Researcher: The target is NrdH-redoxin from Actinomycetes: MAGCAPRRSVTLIGREGCHLCGPARQIVSEVTAEFGLGFDYLSLDDRPDLEARYRDLIPVVLIDGHMHQYWRIDRQRLAGVLRPTTAAQENAVLNLGRSRRRH

The starting antibody Fv, numbered sequentially along each heavy (HC) and light (LC) chain, is: VH: QVQLKESGPGLVAPSQSLSITCTVSGFSVEYSVMNWVRQPPGKGLEWLGMILPDGSTSYNSALKSRLSISKDNSKSQVFLKMNSLHTDDTARYYCARQRRGSIMYWGQGTTLTVSS VL: DIQMTQSPASLSASVGETVTITCRASGNIDGEVAWYQQKQGKSPQLLVYYASSLADGVPSRFSGSGSGTQYSLKINSLQPEDFGSYYCQHSDQDIVTFGGGTKLEIK

Backbone model:
Amino acid sequence: MAGCAPRRSVTLIGREGCHLCGPARQIVSEVTAEFGLGFDYLSLDDRPDLEARYRDLIPVVLIDGHMHQYWRIDRQRLAGVLRPTTAAQENAVLNLGRSRRRH
Amino acid sequence: QVQLKESGPGLVAPSQSLSITCTVSGFSVEYSVMNWVRQPPGKGLEWLGMILPDGSTSYNSALKSRLSISKDNSKSQVFLKMNSLHTDDTARYYCARQRRGSIMYWGQGTTLTVSS
Amino acid sequence: DIQMTQSPASLSASVGETVTITCRASGNIDGEVAWYQQKQGKSPQLLVYYASSLADGVPSRFSGSGSGTQYSLKINSLQPEDFGSYYCQHSDQDIVTFGGGTKLEIK
Repeated sequence: MAGCAPRRSVTLIGREGCHLCGPARQIVSEVTAEFGLGFDYLSLDDRPDLEARYRDLIPVVLIDGHMHQYWRIDRQRLAGVLRPTTAAQENAVLNLGRSRRRH
Repeated sequence: QVQLKESGPGLVAPSQSLSITCTVSGFSVEYSVMNWVRQPPGKGLEWLGMILPDGSTSYNSALKSRLSISKDNSKSQVFLKMNSLHTDDTARYYCARQRRGSIMYWGQGTTLTVSS
Repeated sequence: DIQMTQSPASLSASVGETVTITCRASGNIDGEVAWYQQKQGKSPQLLVYYASSLADGVPSRFSGSGSGTQYSLKINSLQPEDFGSYYCQHSDQDIVTFGGGTKLEIK
């Protein structure tokens, strides 16, 4: 939509046989769905060019291309970063007024 | 082949500082979580700290005031510095590569003796 | 922070016996525990990760089990090469915790 703020992108990097990757995928799938978002899954088996960067850290969650979490994905921390930009919302509110977000 | 090798001074006097270098090959220090662990003679394993891919560090809270971990990605090296040495710091010092949570692969270790 | 309490501290056993080493976490660690074998004068070697997954090349007489806060390493039919020290370990994103170790000696 024209004029919309950039949407959040979520990427999960993993591989077959990675013991933490299934649990991470479940958390990422459930949390992104709560926010009406999808996510991209990227297997190192399909991307050998990324092996050296990520193979020790999988599963890796990228938010807008930046590493957010790795190994064990905390549901609350992921939900927190995906909420509509609290800093931007709070900056607008704090500059002009107040807004309360309860969790 | 993945290798980790620690090198250090061997013998140091009390109150001085320790510097130990871990040199690695076969993987990227830049993208790895690297740990330091020590083992006093006849005792168990004691975690000292880690350095993350982005260069941030975390330390054993009991030793934090005396520890510094750093790295040089271009030389494939990780460094441990420990100040104000005591005889109780006598131990074998290991670096270890951490993967997928709790999995660690260890270097050979290097012995430090703190003695007058 | 999670603490790992390992028992027993030492254990004497004969070749052919079965032994069990226990590690208790101070809080739920959801199976994120590894076990290491350390032979005298050598570096620790990974045996088990994620509570029950055997590392490559580890004999099937080793097994890990447990959930929540209670975890065990079992060694069936001890062999002469199994004597040494054993450690459990948990790691969070920014903390690593070892159990106190178990020295397994030949009887």

Modeller: However plausible they look, all the structures and binding effects here are computed, not measured.

Researcher: What comes of HC Gly101 to Met with LC Gln93 to Asp? The glycine only grazes the target's Leu20 and Trp71, and the glutamine its Tyr70, Trp71 and Arg72.

Modeller: The pair ranks higher and becomes the working design. HC Met101 packs against the target's Leu20, Trp71 and Arg72, while LC Asp93 rests on Trp71 and forms a salt bridge with Arg72. Filling a hydrophobic gap and pairing opposite charges could both help.

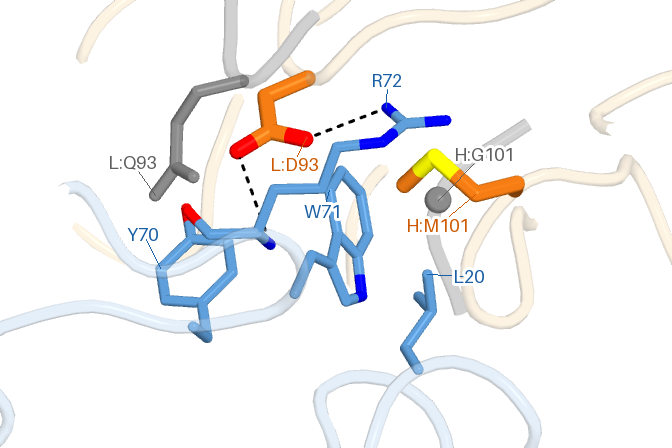
LC Gln93 to Asp and HC Gly101 to Met beside the target's Leu20, Tyr70, Trp71 and Arg72, with old side chains gray, new ones orange and target residues blue. Each close-up shows one of several predicted models, with close polar atoms joined by dashes; the discussion ignores those that don't recur across predictions.

Researcher: Take HC Arg99 to Lys with LC Tyr50 to Leu. The arginine bridges to the target's Asp56 but lies near its like-charged Arg55, and the tyrosine rests on its His19.

Modeller: This ranks far worse and is dropped. HC Lys99 touches Asp56 without a salt bridge, and LC Leu50 still meets His19. Losing the polar bond to Asp56 may matter, though either replacement could be responsible.

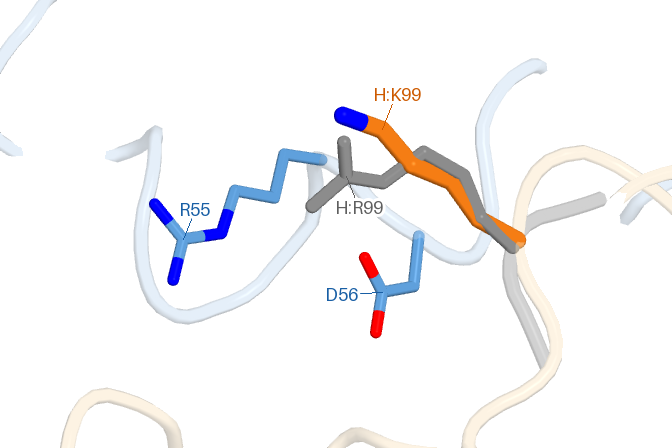
HC Arg99 to Lys near the target's Arg55 and Asp56.

Researcher: What about LC Glu32 to Ser and LC Asp93 to Ser? Both acids pair with the target's Arg72, and the glutamate also hydrogen-bonds to its His19.

Modeller: That scores far below the working design. LC Ser32 hydrogen-bonds to Arg72, but LC Ser93 hardly reaches the target. Neutral hydroxyls probably cannot substitute for the negative charge around that arginine.

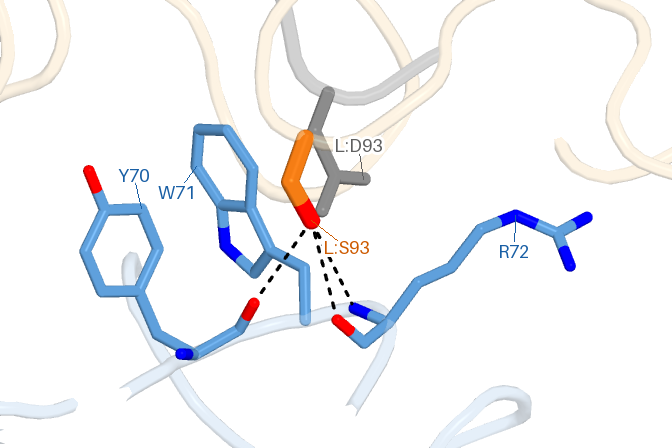
LC Asp93 to Ser beside the target's Tyr70, Trp71 and Arg72.

Researcher: And HC Pro53 to Arg with LC Tyr50 to Phe? They touch the target's Leu57 and His19, respectively.

Modeller: The design ranks lower and is set aside. HC Arg53 lies against the target's Met67 instead, while LC Phe50 stays on His19. Trading a rigid, nonpolar proline for a flexible, charged residue may be costly, but its effect is not isolated.

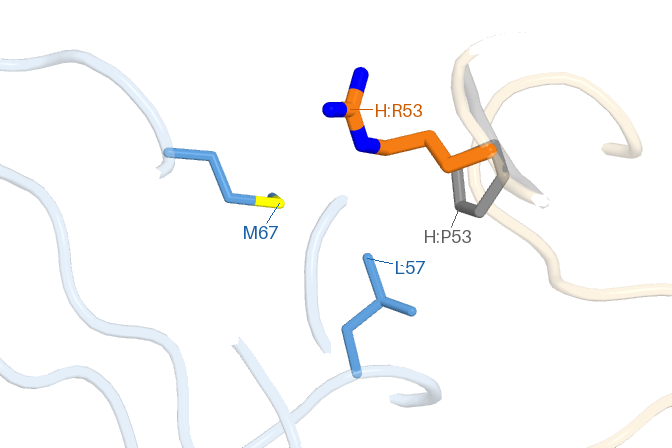
HC Pro53 to Arg near the target's Leu57 and Met67, with the old binder laid onto the new pose.

Researcher: Consider HC Arg99 to His and HC Arg100 to Asp. The former contacts the target's Arg55 and Asp56. The latter touches its Ile58 and hydrogen-bonds to the backbones of Arg55 and Asp56.

Modeller: They are predicted to be tolerated, with no gain, so the working design stands. HC His99 hydrogen-bonds to Asp56, and HC Asp100 keeps only the backbone-to-backbone bond with it. Neither position seems to need a positive charge.

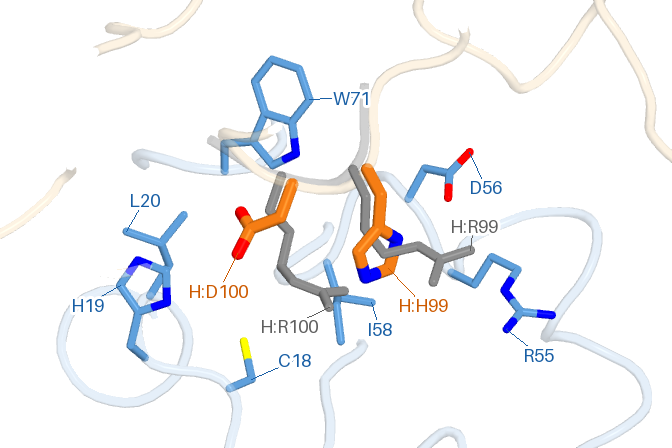
HC Arg100 to Asp and HC Arg99 to His near the target's Arg55, Asp56 and Ile58.

Researcher: How does HC Leu52 to Glu fare with HC Arg99 to Ser? The leucine just brushes the target's Tyr70, and the arginine still pairs with its Asp56, close to Arg55.

Modeller: Together they are predicted to strengthen binding, and both join the working design. HC Glu52 hydrogen-bonds to Tyr70 and HC Ser99 to Asp56. The pose shifts, bringing HC Tyr31 and HC Pro53 onto the target's Met67, and HC Val33 onto its Tyr70. The new bonds, extra packing and relief of repulsion from Arg55 may all contribute.

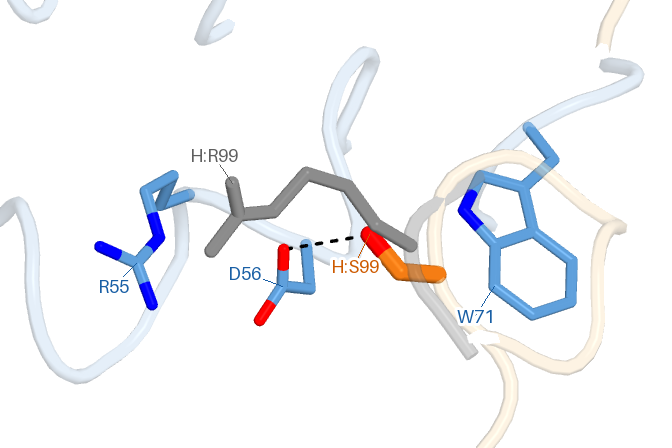
HC Arg99 to Ser beside the target's Arg55, Asp56 and Trp71.

Researcher: What does LC Asp92 to Ser do? That aspartate forms a salt bridge with the target's Arg72.

Modeller: It ranks about level and is not adopted. The serine has no stable target contact, so this bridge looks dispensable, perhaps because other LC acids remain nearby.

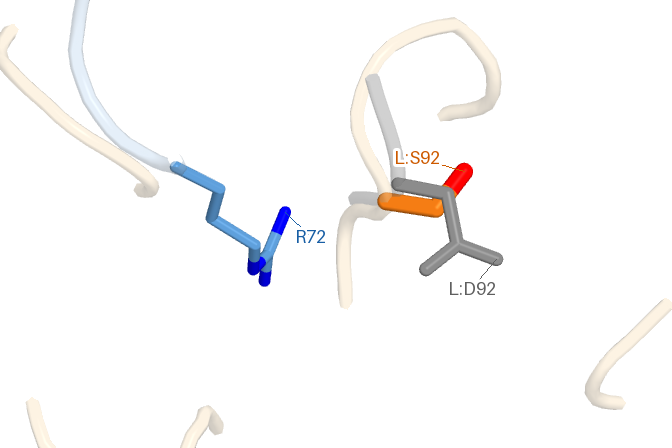
LC Asp92 to Ser near the target's Arg72.

Researcher: And LC Tyr50 to Ser, where the ring lies against the target's His19?

Modeller: The ranking hardly moves, and the tyrosine stays. Serine still touches His19, suggesting that an aromatic ring is optional here.

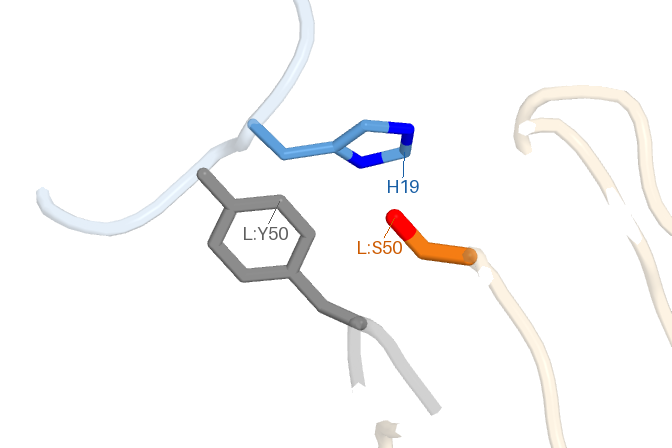
LC Tyr50 to Ser beside the target's His19.

Researcher: Suppose we combine HC Met101 to Asn with LC Glu32 to Val. The methionine packs against the target's Leu20, Trp71 and Arg72, while the glutamate now only skims Leu20 and Arg72.

Modeller: This is predicted to weaken binding, so neither is kept. HC Asn101 scarcely reaches Leu20 and Arg72, and LC Val32 only grazes Arg72. The shorter, polar asparagine probably leaves the hydrophobic patch uncovered, and removing the acid may add to the cost.

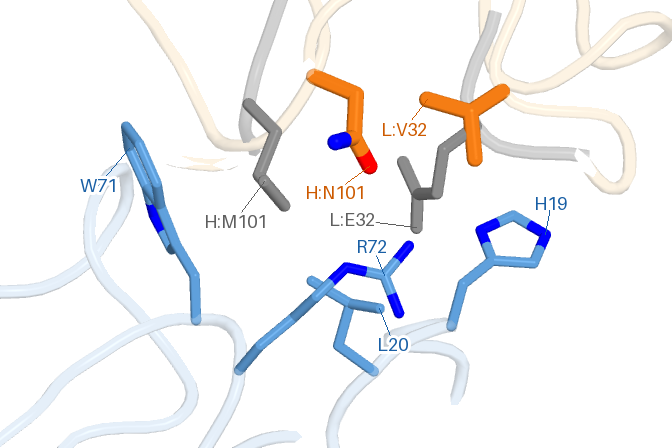
HC Met101 to Asn and LC Glu32 to Val near the target's His19, Leu20, Trp71 and Arg72.

Researcher: What about HC Pro53 to Phe and LC Asp93 to Trp? The proline sits on the target's Met67 and Tyr70, and the aspartate is now marginally in contact with its Arg72.

Modeller: The combination scores below the working design. HC Phe53 keeps the same partners, but the pose moves, and LC Trp93 meets Ser99, Arg100 and Arg101 near the target's C-terminus. The added bulk may disturb the fit.

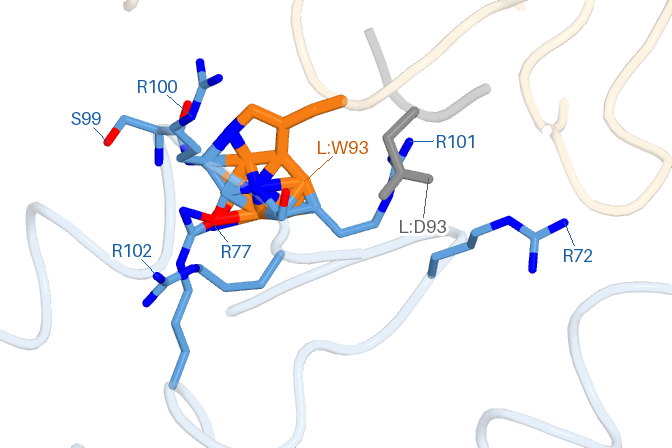
LC Asp93 to Trp with the target's Arg72, Ser99, Arg100 and Arg101.

Researcher: Take HC Arg97 to Asp with HC Gln98 to Asn. The arginine makes a salt bridge with the target's Asp56, and the glutamine lies on its Trp71.

Modeller: That ranks worse and is discarded. HC Asn98 still touches Trp71, but HC Asp97 puts a negative charge beside Asp56, a likely source of repulsion. Despite some new contacts elsewhere, HC Tyr31 and HC Pro53 leave the target's Met67, and the proline also leaves its Tyr70.

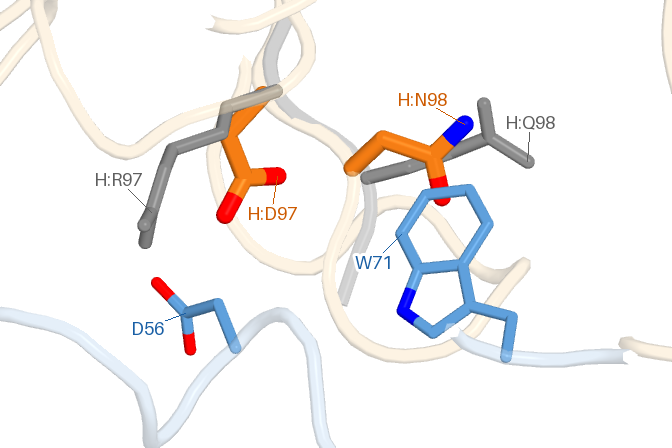
HC Gln98 to Asn and HC Arg97 to Asp beside the target's Asp56 and Trp71.

Researcher: With those same starting contacts, what do HC Arg97 to Ile and HC Gln98 to Glu give?

Modeller: They rank far lower and are not retained. No reliable pose emerges, so contacts cannot explain the result, although isoleucine could not supply the salt bridge to the target's Asp56.

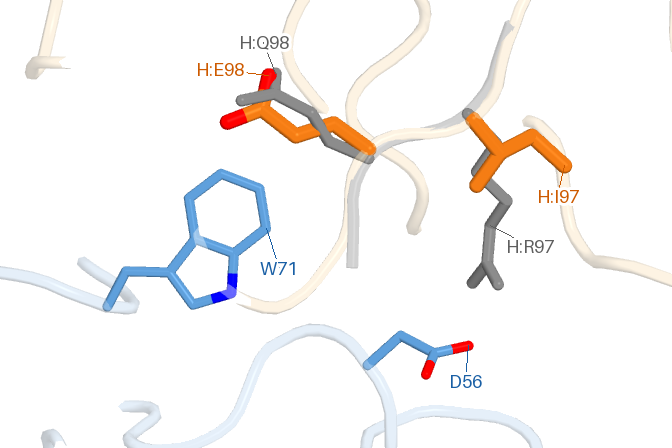
HC Gln98 to Glu and HC Arg97 to Ile near the target's Asp56 and Trp71, with the variant laid onto the earlier design's pose.

Researcher: How about LC Tyr50 to Asp, again at the target's His19?

Modeller: It is predicted to be damaging, so tyrosine remains. The aspartate almost loses touch with His19, though HC Arg100 gains contact with the target's Trp71. Since serine is tolerated, the charge is a likelier problem than the smaller size.

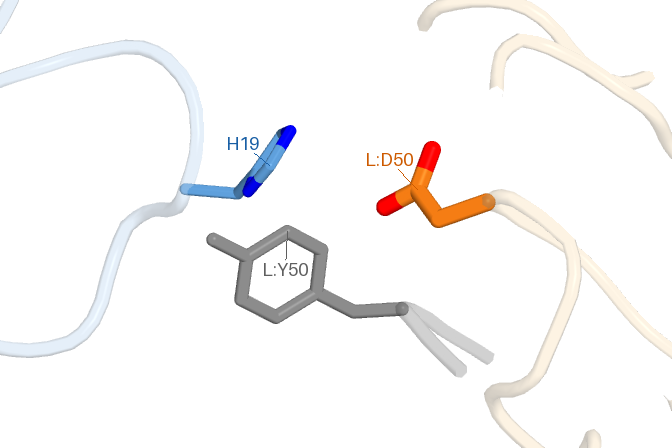
LC Tyr50 to Asp near the target's His19.

Researcher: And HC Val33 to Leu? The valine nestles against the target's Tyr70 and Trp71.

Modeller: It scores far below the working design. Leucine touches the same rings, so the contacts do not explain the drop. The space may suit only valine's compact shape.

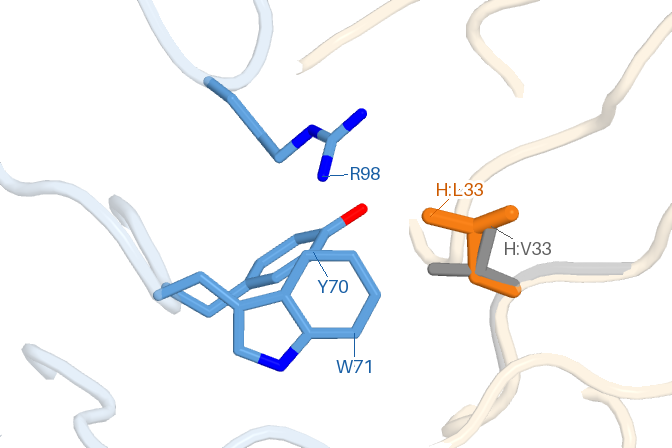
HC Val33 to Leu beside the target's Tyr70 and Trp71, with the old binder laid onto the new pose.

Researcher: What happens with HC Met101 to Tyr and LC Asp93 to Pro? The methionine covers the target's Leu20, Trp71 and Arg72, and the aspartate grazes Arg72.

Modeller: The design ranks far worse and is left behind. HC Tyr101 only brushes the target's His19 and Leu20, and LC Pro93 meets the target's Arg101. In the shifted pose, HC Ser99 and HC Arg100 lose their hydrogen bonds to Asp56, and that arginine moves onto Leu20 and Trp71, near the like-charged Arg72. A stiff ring may fit less well than flexible methionine, though the proline could also be to blame.

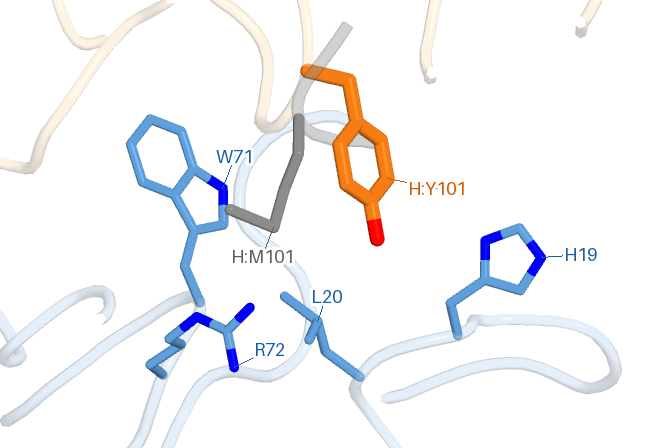
HC Met101 to Tyr near the target's His19, Leu20, Trp71 and Arg72.

Researcher: What about HC Arg100 to Gly? The arginine's backbone hydrogen-bonds to that of the target's Asp56.

Modeller: This is predicted to be advantageous and enters the working design. Glycine preserves the backbone bond, and LC Glu32 gains contact with the target's His19. Shedding a bulky positive side chain near an arginine-rich surface may let the loop settle.

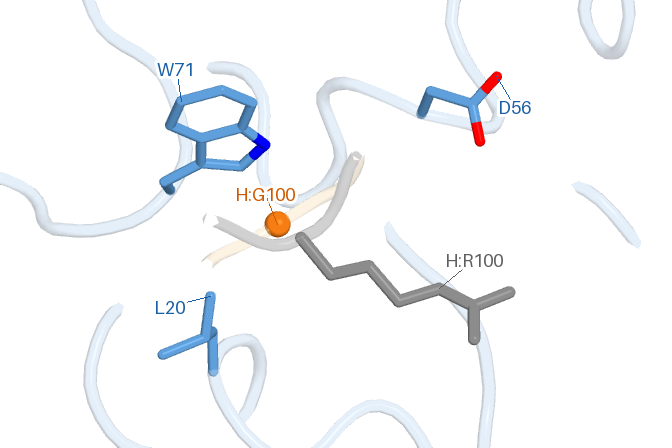
HC Arg100 to Gly near the target's Leu20, Asp56 and Trp71.

Researcher: Which design is best overall?

Modeller: That one, carrying HC Glu52, Ser99, Gly100 and Met101, plus LC Asp93. It ranks far above the start, with a confidently predicted interface: VH: QVQLKESGPGLVAPSQSLSITCTVSGFSVEYSVMNWVRQPPGKGLEWLGMIEPDGSTSYNSALKSRLSISKDNSKSQVFLKMNSLHTDDTARYYCARQSGMSIMYWGQGTTLTVSS VL: DIQMTQSPASLSASVGETVTITCRASGNIDGEVAWYQQKQGKSPQLLVYYASSLADGVPSRFSGSGSGTQYSLKINSLQPEDFGSYYCQHSDDDIVTFGGGTKLEIK

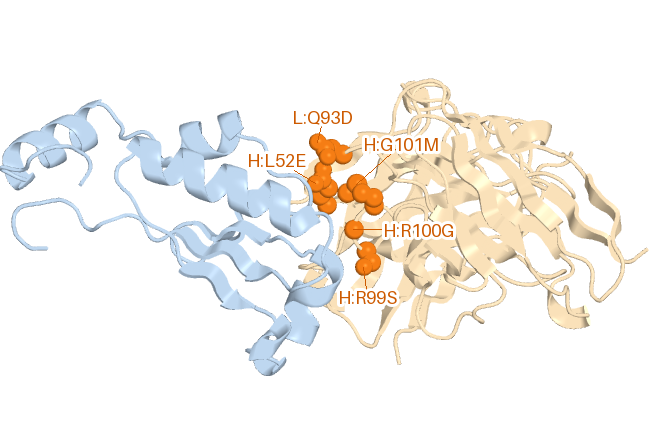
The final complex, with the target pale blue, the binder pale orange and side chains that differ from the start as orange spheres.

Researcher: So what does this target want from a binder?

Modeller: At the target's Asp56, the predictions favor a positive HC Arg97, a small hydrogen-bonding HC Ser99 and the backbone of HC Gly100. Its Leu20 and Trp71 suit the flexible, hydrophobic HC Met101, with HC Gln98 also on Trp71. Around its Tyr70 and Met67, they favor compact HC Val33 and Pro53, packing from HC Tyr31 and a hydrogen-bond acceptor at HC Glu52. Its Arg72 suits acids at LC positions 32 and 93, whereas LC Asp92 is expendable.

They disfavor leucine at HC position 33 and aspartate at LC position 50. Less certainly, since those replacements come in pairs, they argue against losing HC Arg97, removing the acids at LC positions 32 and 93 together, or putting bulky rings at HC positions 53 and 101 or LC position 93.